# A nanobody against the FAD assembly factor SdhE

The target was the FAD assembly factor SdhE from an unclassified Sandarakinorhabdus.

Target sequence: MSHDHRLRRLNFRAWHRGTKEADLLIGGFATRYAAGWNDAELRWFEAILDEQDVDVMGWAFGTIAVPPAFQGPLMDDLKKLDYVAVAMR

Starting nanobody, numbered sequentially along the chain: QVQLQESGGGLVQAGGSLRLSCAASGTTLSNYDMGWYRQAPGKQREWVAGIDTDGNTAYADFVKGRFTISRDNAKNTVFLQMNSLKPEDTAVYYCNRLGILSSEPDGPWGKGTQVTVSS

Backbone model:
Amino acid sequence: MSHDHRLRRLNFRAWHRGTKEADLLIGGFATRYAAGWNDAELRWFEAILDEQDVDVMGWAFGTIAVPPAFQGPLMDDLKKLDYVAVAMR
Amino acid sequence: QVQLQESGGGLVQAGGSLRLSCAASGTTLSNYDMGWYRQAPGKQREWVAGIDTDGNTAYADFVKGRFTISRDNAKNTVFLQMNSLKPEDTAVYYCNRLGILSSEPDGPWGKGTQVTVSS
């Protein structure tokens, strides 16, 4: 799978979670950041996409403790939530 | 010159089924992620279902288990099979090409096809 096809696939998954709230948070995050990710960062986000949306949103809002496997700079970016306002425009 | 023609809507009793079709001209649908949207009177248009170029599907939670999106690339056509219809499904249904970096569509709107579900 080419890098461009991998990005298209993850953007499809990120923007089509099933609720508007999850789409905006997860899809908006991918739109803001994914073009600049290296392979390790892409694997991190693909793992996030396999998790339940209620957990991912809880991590982003700080209402659920982040598992050690997901901690790091990308989780710090997810918690900023500033990309949600841009996605809503 | 991209034109999308939705068909297959109608009046149906709750619990019934309909199959919607989306035929395209001026574009090759196999190159695009495709989706179905709906708009009820006084509401914003909302995404219902999507299908990517590899055939993977996704659904809004309010239709999961009841609706199935599919595509026939040889016929340049996308379908929406709607089962177990509810009065809340009453809307004009549209197909479109999905945007790459948003849930918003990336093409012109057709006229849509009216689905009316009576109780």

All structures and binding outcomes here were computed, and none was measured by experiment.

## CDR2 and CDR3 at target Phe12, Trp15 and His16

With Ser103→Gly in CDR3, the binder was predicted to underperform the starting design, which remained the reference. The serine had only grazed target Trp15, and glycine made no steady contact, although binder Asn31 gained a backbone hydrogen bond to target Arg8. Glycine may have loosened the loop, but the contacts alone did not explain the decline.

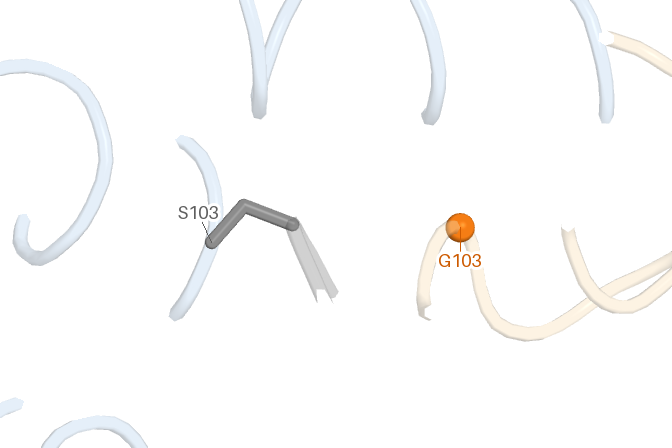
Ser103→Gly, with the old binder laid onto the new pose, in the close-up colours of gray for old side chains, orange for new and blue for target residues, none of which is near enough to appear here. These views use one predicted model apiece and draw its polar contacts as dashes; only those that persist from model to model count as bonds in the text.

The Gly50→Ala + Asn56→Ile mutant boosted predicted affinity and became the reference. In CDR2, Gly50 had scarcely reached target Phe12, whereas alanine packed against both Phe12 and His16. Position 56 brushed target Arg9 and Phe12 before and after. Binder Leu98 lost its packing on Phe12, and Leu101 its backbone hydrogen bond to target Thr31. A methyl group against two rings plausibly outweighed those losses, though neither swap was tested alone.

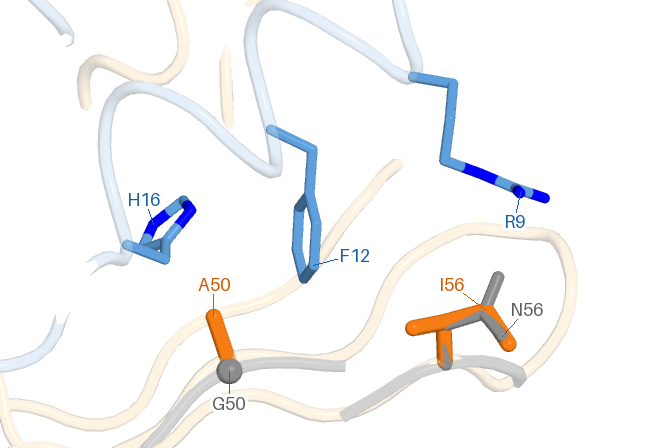
Gly50→Ala + Asn56→Ile, with target Arg9, Phe12 and His16.

The effect of Thr53→Ile + Leu98→Ile + Ser102→Gly on modelled binding was strongly positive, and all three swaps were carried forward. In CDR2, Thr53 had made no steady contact, but isoleucine packed on target Arg8, whose long side chain offers nonpolar surface. In CDR3, Ile98 settled against target His16, which leucine had only skimmed, while Gly102 lightly touched target Asn11, Trp15 and His16.

Nearby, binder Ile100 traded packing on Arg8 for a backbone hydrogen bond to Asn11, and Leu101 left target Leu7. Framework Asp61 gained packing on target Thr19. The gain could not be assigned to any one swap.

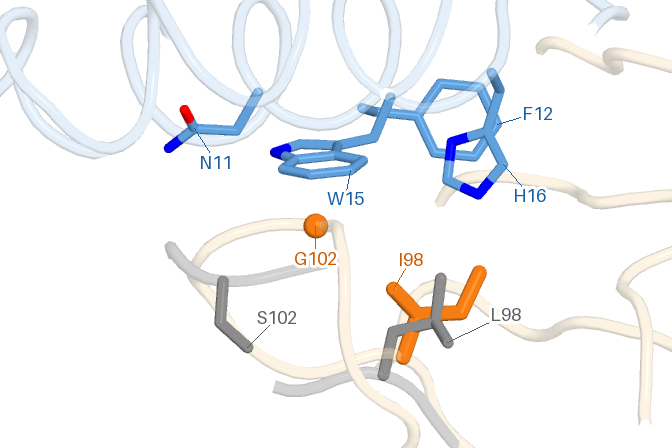
Leu98→Ile and Ser102→Gly, with target Asn11, Phe12, Trp15 and His16.

As a variant of the reference, Ile53→Tyr + Tyr59→Asn + Leu101→Ser was a weaker binder in the prediction. Tyrosine kept the packing on target Arg8 and added packing and a hydrogen bond with His5, while positions 59 and 101 remained peripheral. However, binder Ala58 lost its packing on target Phe12, and Ile100 its bond to Asn11. The new contacts apparently did not compensate.

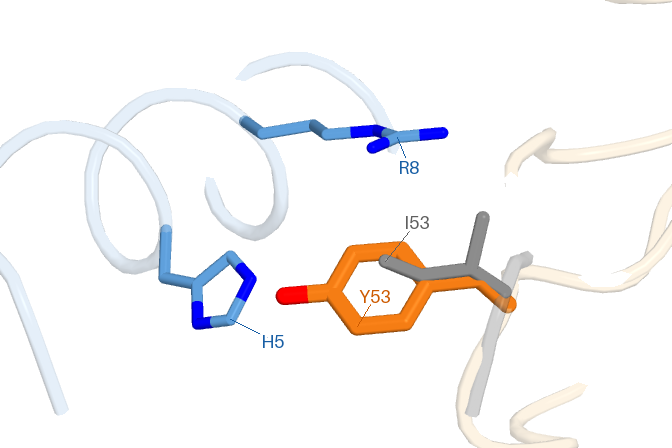
Ile53→Tyr, with target His5 and Arg8.

Next to the reference, the Ile51→Leu + Ala58→Asn + Ile98→Phe mutant was predicted to bind far worse, and no reliable complex emerged. Ile51 had been marginal, but Ala58 had packed on target Phe12 and Ile98 on His16. Larger side chains may have crowded these rings, although without a trustworthy structure this remained conjecture.

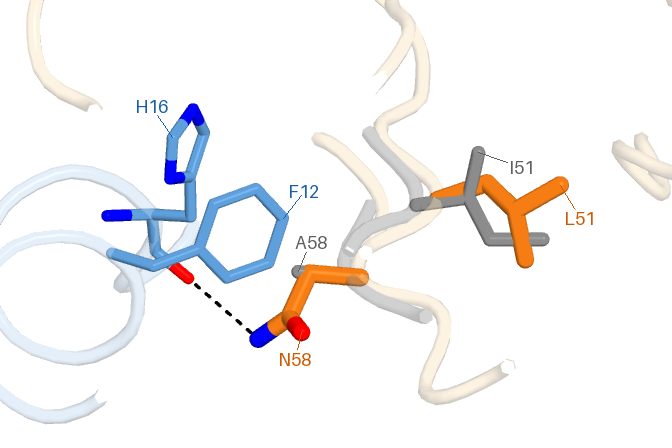
Ile51→Leu and Ala58→Asn, with target Phe12 and His16.

With Ala50→Val in place, the binder was expected to outbind the reference, and so replaced it. Valine packed on target Phe12 and His16, as alanine had. Framework Trp47 gained packing on target Asp23, while binder Ala58 lost its packing on Phe12. This lone swap suggested that a branched nonpolar side chain filled the space beside the rings more fully.

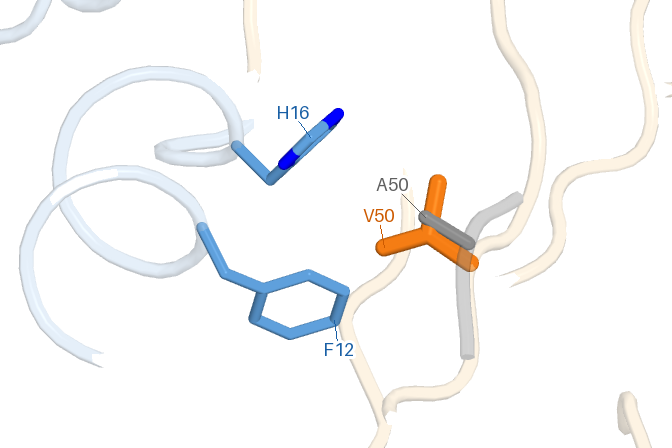
Ala50→Val, with target Phe12 and His16.

The Ile53→Met + Ala58→Trp + Ser103→Thr mutant severely compromised predicted affinity and gave no dependable pose. In the reference, Ile53 packed on target Arg8, Ser103 now packed on Trp15, and Ala58 lay just within reach of His16. Bulky tryptophan was a plausible culprit, but its effect was not isolated.

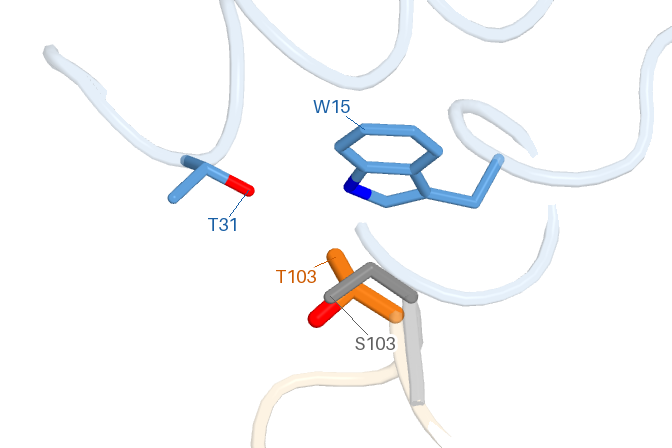
Ser103→Thr laid onto the earlier design's pose, with target Trp15 and Thr31.

## Around target Arg8 and Arg9

The effect of Ile53→Leu on computed binding was roughly neutral, so isoleucine stayed. Leucine packed on target Arg8 too, suggesting that either aliphatic shape would serve. Binder Asp54 lost its hydrogen bond to target His5 at no evident cost.

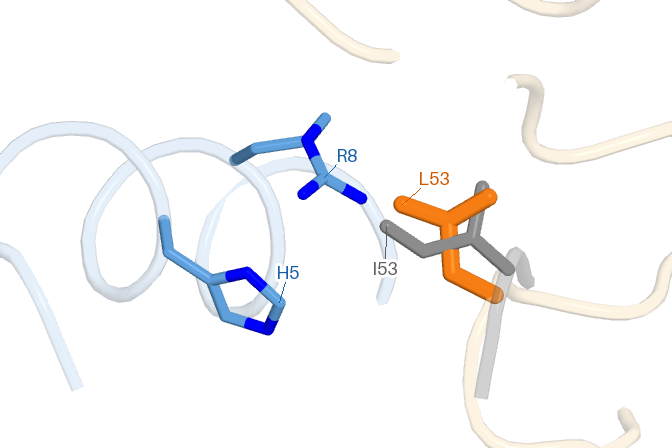
Ile53→Leu, with target His5 and Arg8.

As a variant of the reference, Val50→Gly + Ile100→Arg + Ser103→Gly was predicted to be a weaker binder. Arginine kept the backbone bond to target Asn11 and added a salt bridge to Asp4, and binder Ala58 regained Phe12. The glycines, however, gave up close packing on target Phe12, His16 and Trp15. Binder Trp47 also lost its packing on target Gly18 and Asp23 and its hydrogen bond to the latter. These losses seemed to outweigh the added charge pair.

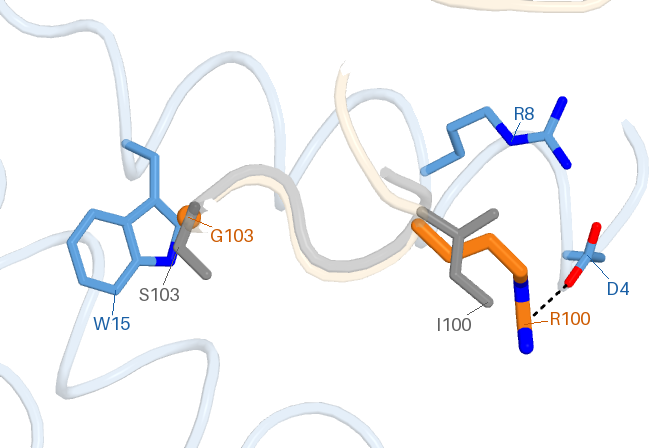
Ile100→Arg and Ser103→Gly, with target Asp4, Arg8 and Trp15.

Next to the reference, the Asp33→Asn + Val50→Lys mutant bound far worse in the model, with no credible placement on the target. Asp33, in CDR1, had formed a salt bridge with target Arg8 and packed on Phe12. Asparagine removed that negative charge, while lysine put a long, positive side chain where valine had met Phe12 and His16. Either could have been damaging on this arginine-rich helix.

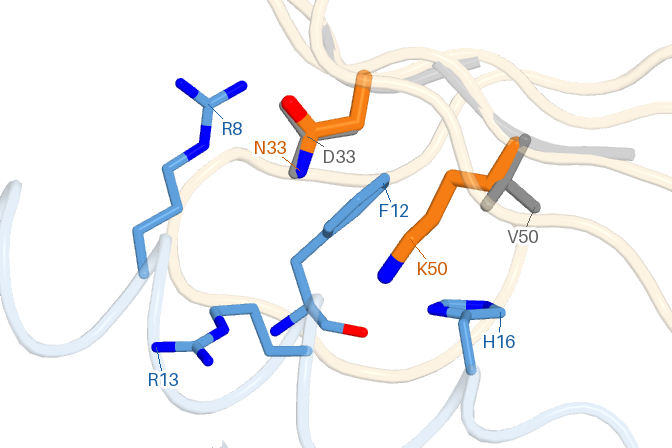
Asp33→Asn + Val50→Lys laid onto the earlier design's pose, with target Arg8, Phe12, Arg13 and His16.

With Ile53→Ser + Gly102→Thr + Ser103→Gly, the binder was predicted to fall far short of the reference. Thr102 made a backbone hydrogen bond to target Trp15, and binder Ile100 gained packing on Arg8. Yet Ser53 only brushed Arg8, Gly103 only brushed Trp15, and binder Asp54 lost its bond to target His5. Shrinking two packing side chains probably contributed.

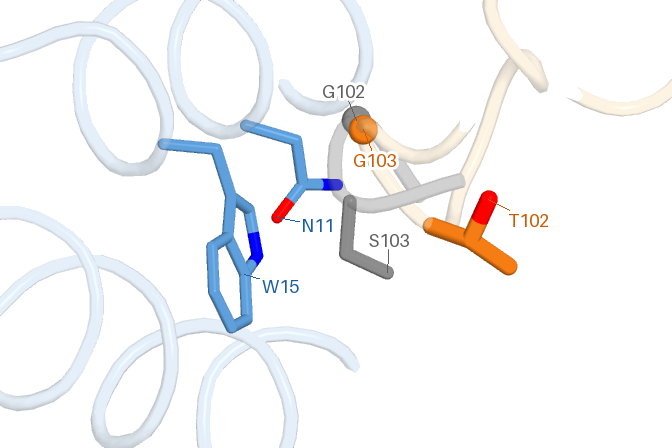
Gly102→Thr and Ser103→Gly, with target Asn11 and Trp15.

The Asn31→Asp + Asp52→Glu + Asp54→Leu mutant sharply reduced expected affinity. Glu52 preserved the aspartate's salt bridge to target Arg9 and its packing on Phe12. In contrast, Asp31 lost the backbone bond to target Arg8, and Leu54 lost both a salt bridge to Arg9 and the bond to His5. Since the His5 bond had seemed dispensable, the other two losses were likelier causes.

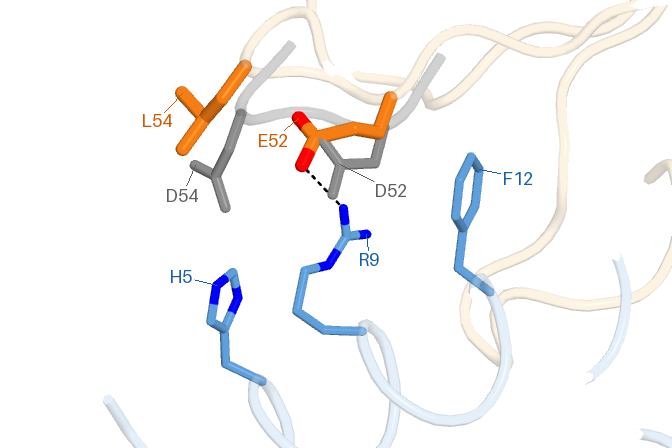
Asp52→Glu and Asp54→Leu, with target His5, Arg9 and Phe12.

The effect of Ile51→Arg + Ile53→Met + Ser103→Gly on predicted binding was negative. Position 51 stayed at the fringe of target Phe12, while methionine and glycine reduced the packing on target Arg8 and Trp15 to glancing contact. Flexible methionine apparently did not sit against arginine as isoleucine and leucine had.

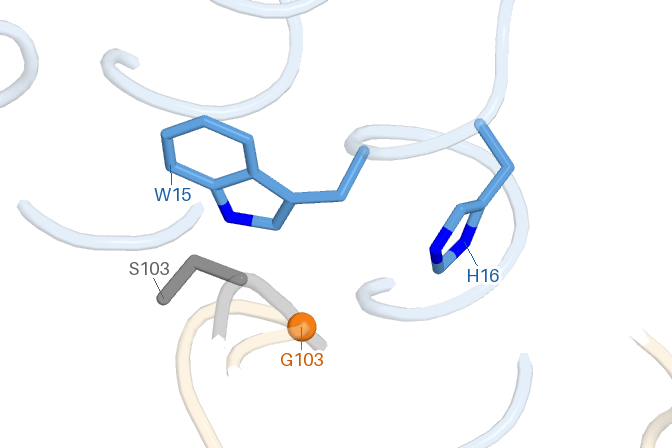
Ser103→Gly, with target Trp15 and His16.

As a variant of the reference, Asp33→Leu + Ile53→Asn was a much weaker binder in the model. Leu33 packed on target Arg8 and Phe12 but could not form the salt bridge, and Asn53 made no steady contact. Binder Ile98 lost its packing on target His16, Asp54 lost its bond to His5, and the backbone bond to Asn11 passed from Ile100 to Leu101. Target Arg8 seemed to need both a countercharge and a nonpolar neighbour, each in its own place.

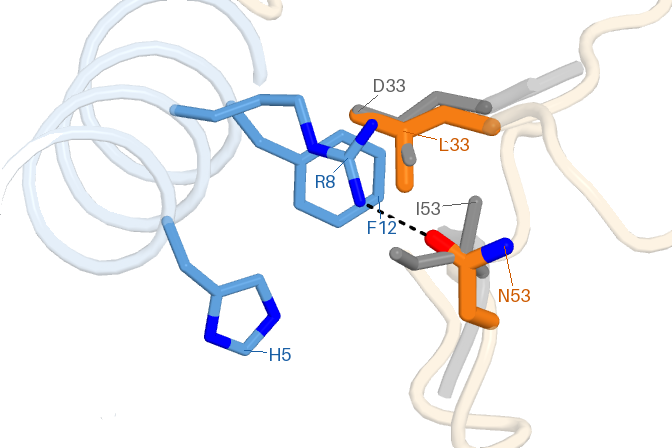
Asp33→Leu + Ile53→Asn, with target His5, Arg8 and Phe12.

## CDR3 beside target Asn11 and Trp15

Next to the reference, the Tyr59→Ser + Ile100→Leu + Ser103→Asn mutant was predicted to bind about equally well, and was not adopted. Position 59 still only grazed target Gly18. Leu100 exchanged the backbone bond to target Asn11 for packing on Arg8, and Asn103 packed on Trp15 as serine had. These positions appeared to allow some variety.

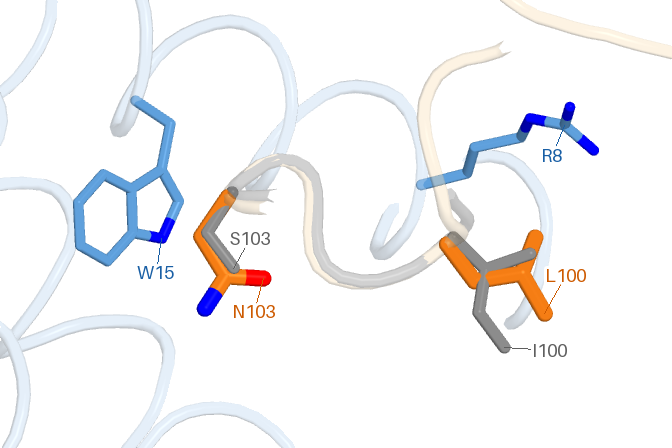
Ile100→Leu and Ser103→Asn, with target Arg8 and Trp15.

With Val50→Gly + Ile53→Thr + Leu101→Tyr, the binder was predicted to underperform the reference by a wide margin. Tyr101 packed on target Asn11, which leucine had barely reached. Binder Asp54 gained packing on target Arg9, and Ala58 on Phe12 and His16. However, reverting positions 50 and 53 surrendered their own packing on Phe12, His16 and Arg8, and binder Trp47 again lost its hold on target Gly18 and Asp23. The additions apparently could not replace those contacts.

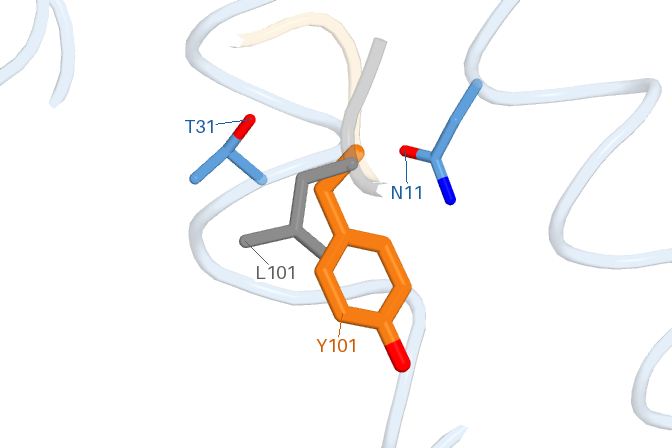
Leu101→Tyr, with target Asn11 and Thr31.

## The whole interface

The best design carried Gly50→Val + Thr53→Ile + Asn56→Ile + Leu98→Ile + Ser102→Gly. It was predicted to bind far better than the starting nanobody, with a confidently modelled interface.

Final sequence: QVQLQESGGGLVQAGGSLRLSCAASGTTLSNYDMGWYRQAPGKQREWVAVIDIDGITAYADFVKGRFTISRDNAKNTVFLQMNSLKPEDTAVYYCNRIGILGSEPDGPWGKGTQVTVSS

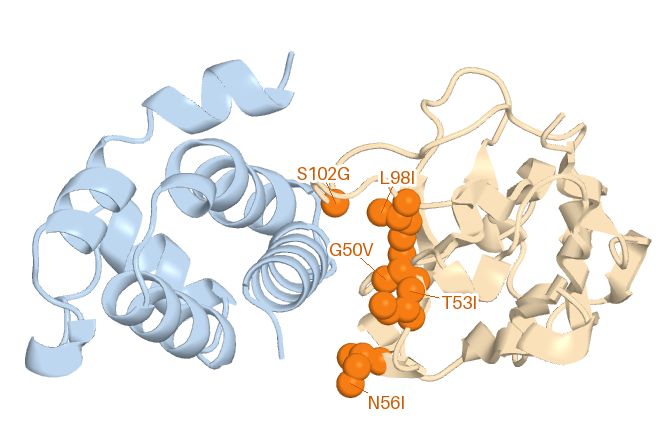
The final complex, with the target in pale blue, the binder in pale orange and side chains that differ from the start as orange spheres.

The predictions favored compact nonpolar side chains against the target's helix and the start of the following loop: Val50 on target Phe12 and His16, Ile98 on His16, and isoleucine or leucine at 53 on Arg8. Of these, only the gain from valine was isolated. Binder Ile56 added packing on target Arg9.

Around this packing, they favored acidic partners for the target's arginines, with Asp33 facing Arg8 and Asp52 and Asp54 facing Arg9. A small polar side chain at 103, serine or asparagine, suited target Trp15, and the backbones of binder Asn31 and Ile100 bonded to Arg8 and Asn11. The framework contributed too, with Trp47 against target His16, Gly18 and Asp23, Asp61 against Gly18 and Thr19, and Gln44 hydrogen-bonded to Lys20.

The predictions disfavored glycine at 50 or 103, lysine at 50, small polar residues at 53, enlargement of Ala58, and loss of the charge at 33 or 54, although nearly all of these were seen only alongside other swaps. New contacts at the rim did not rescue mutants that had given up the central packing.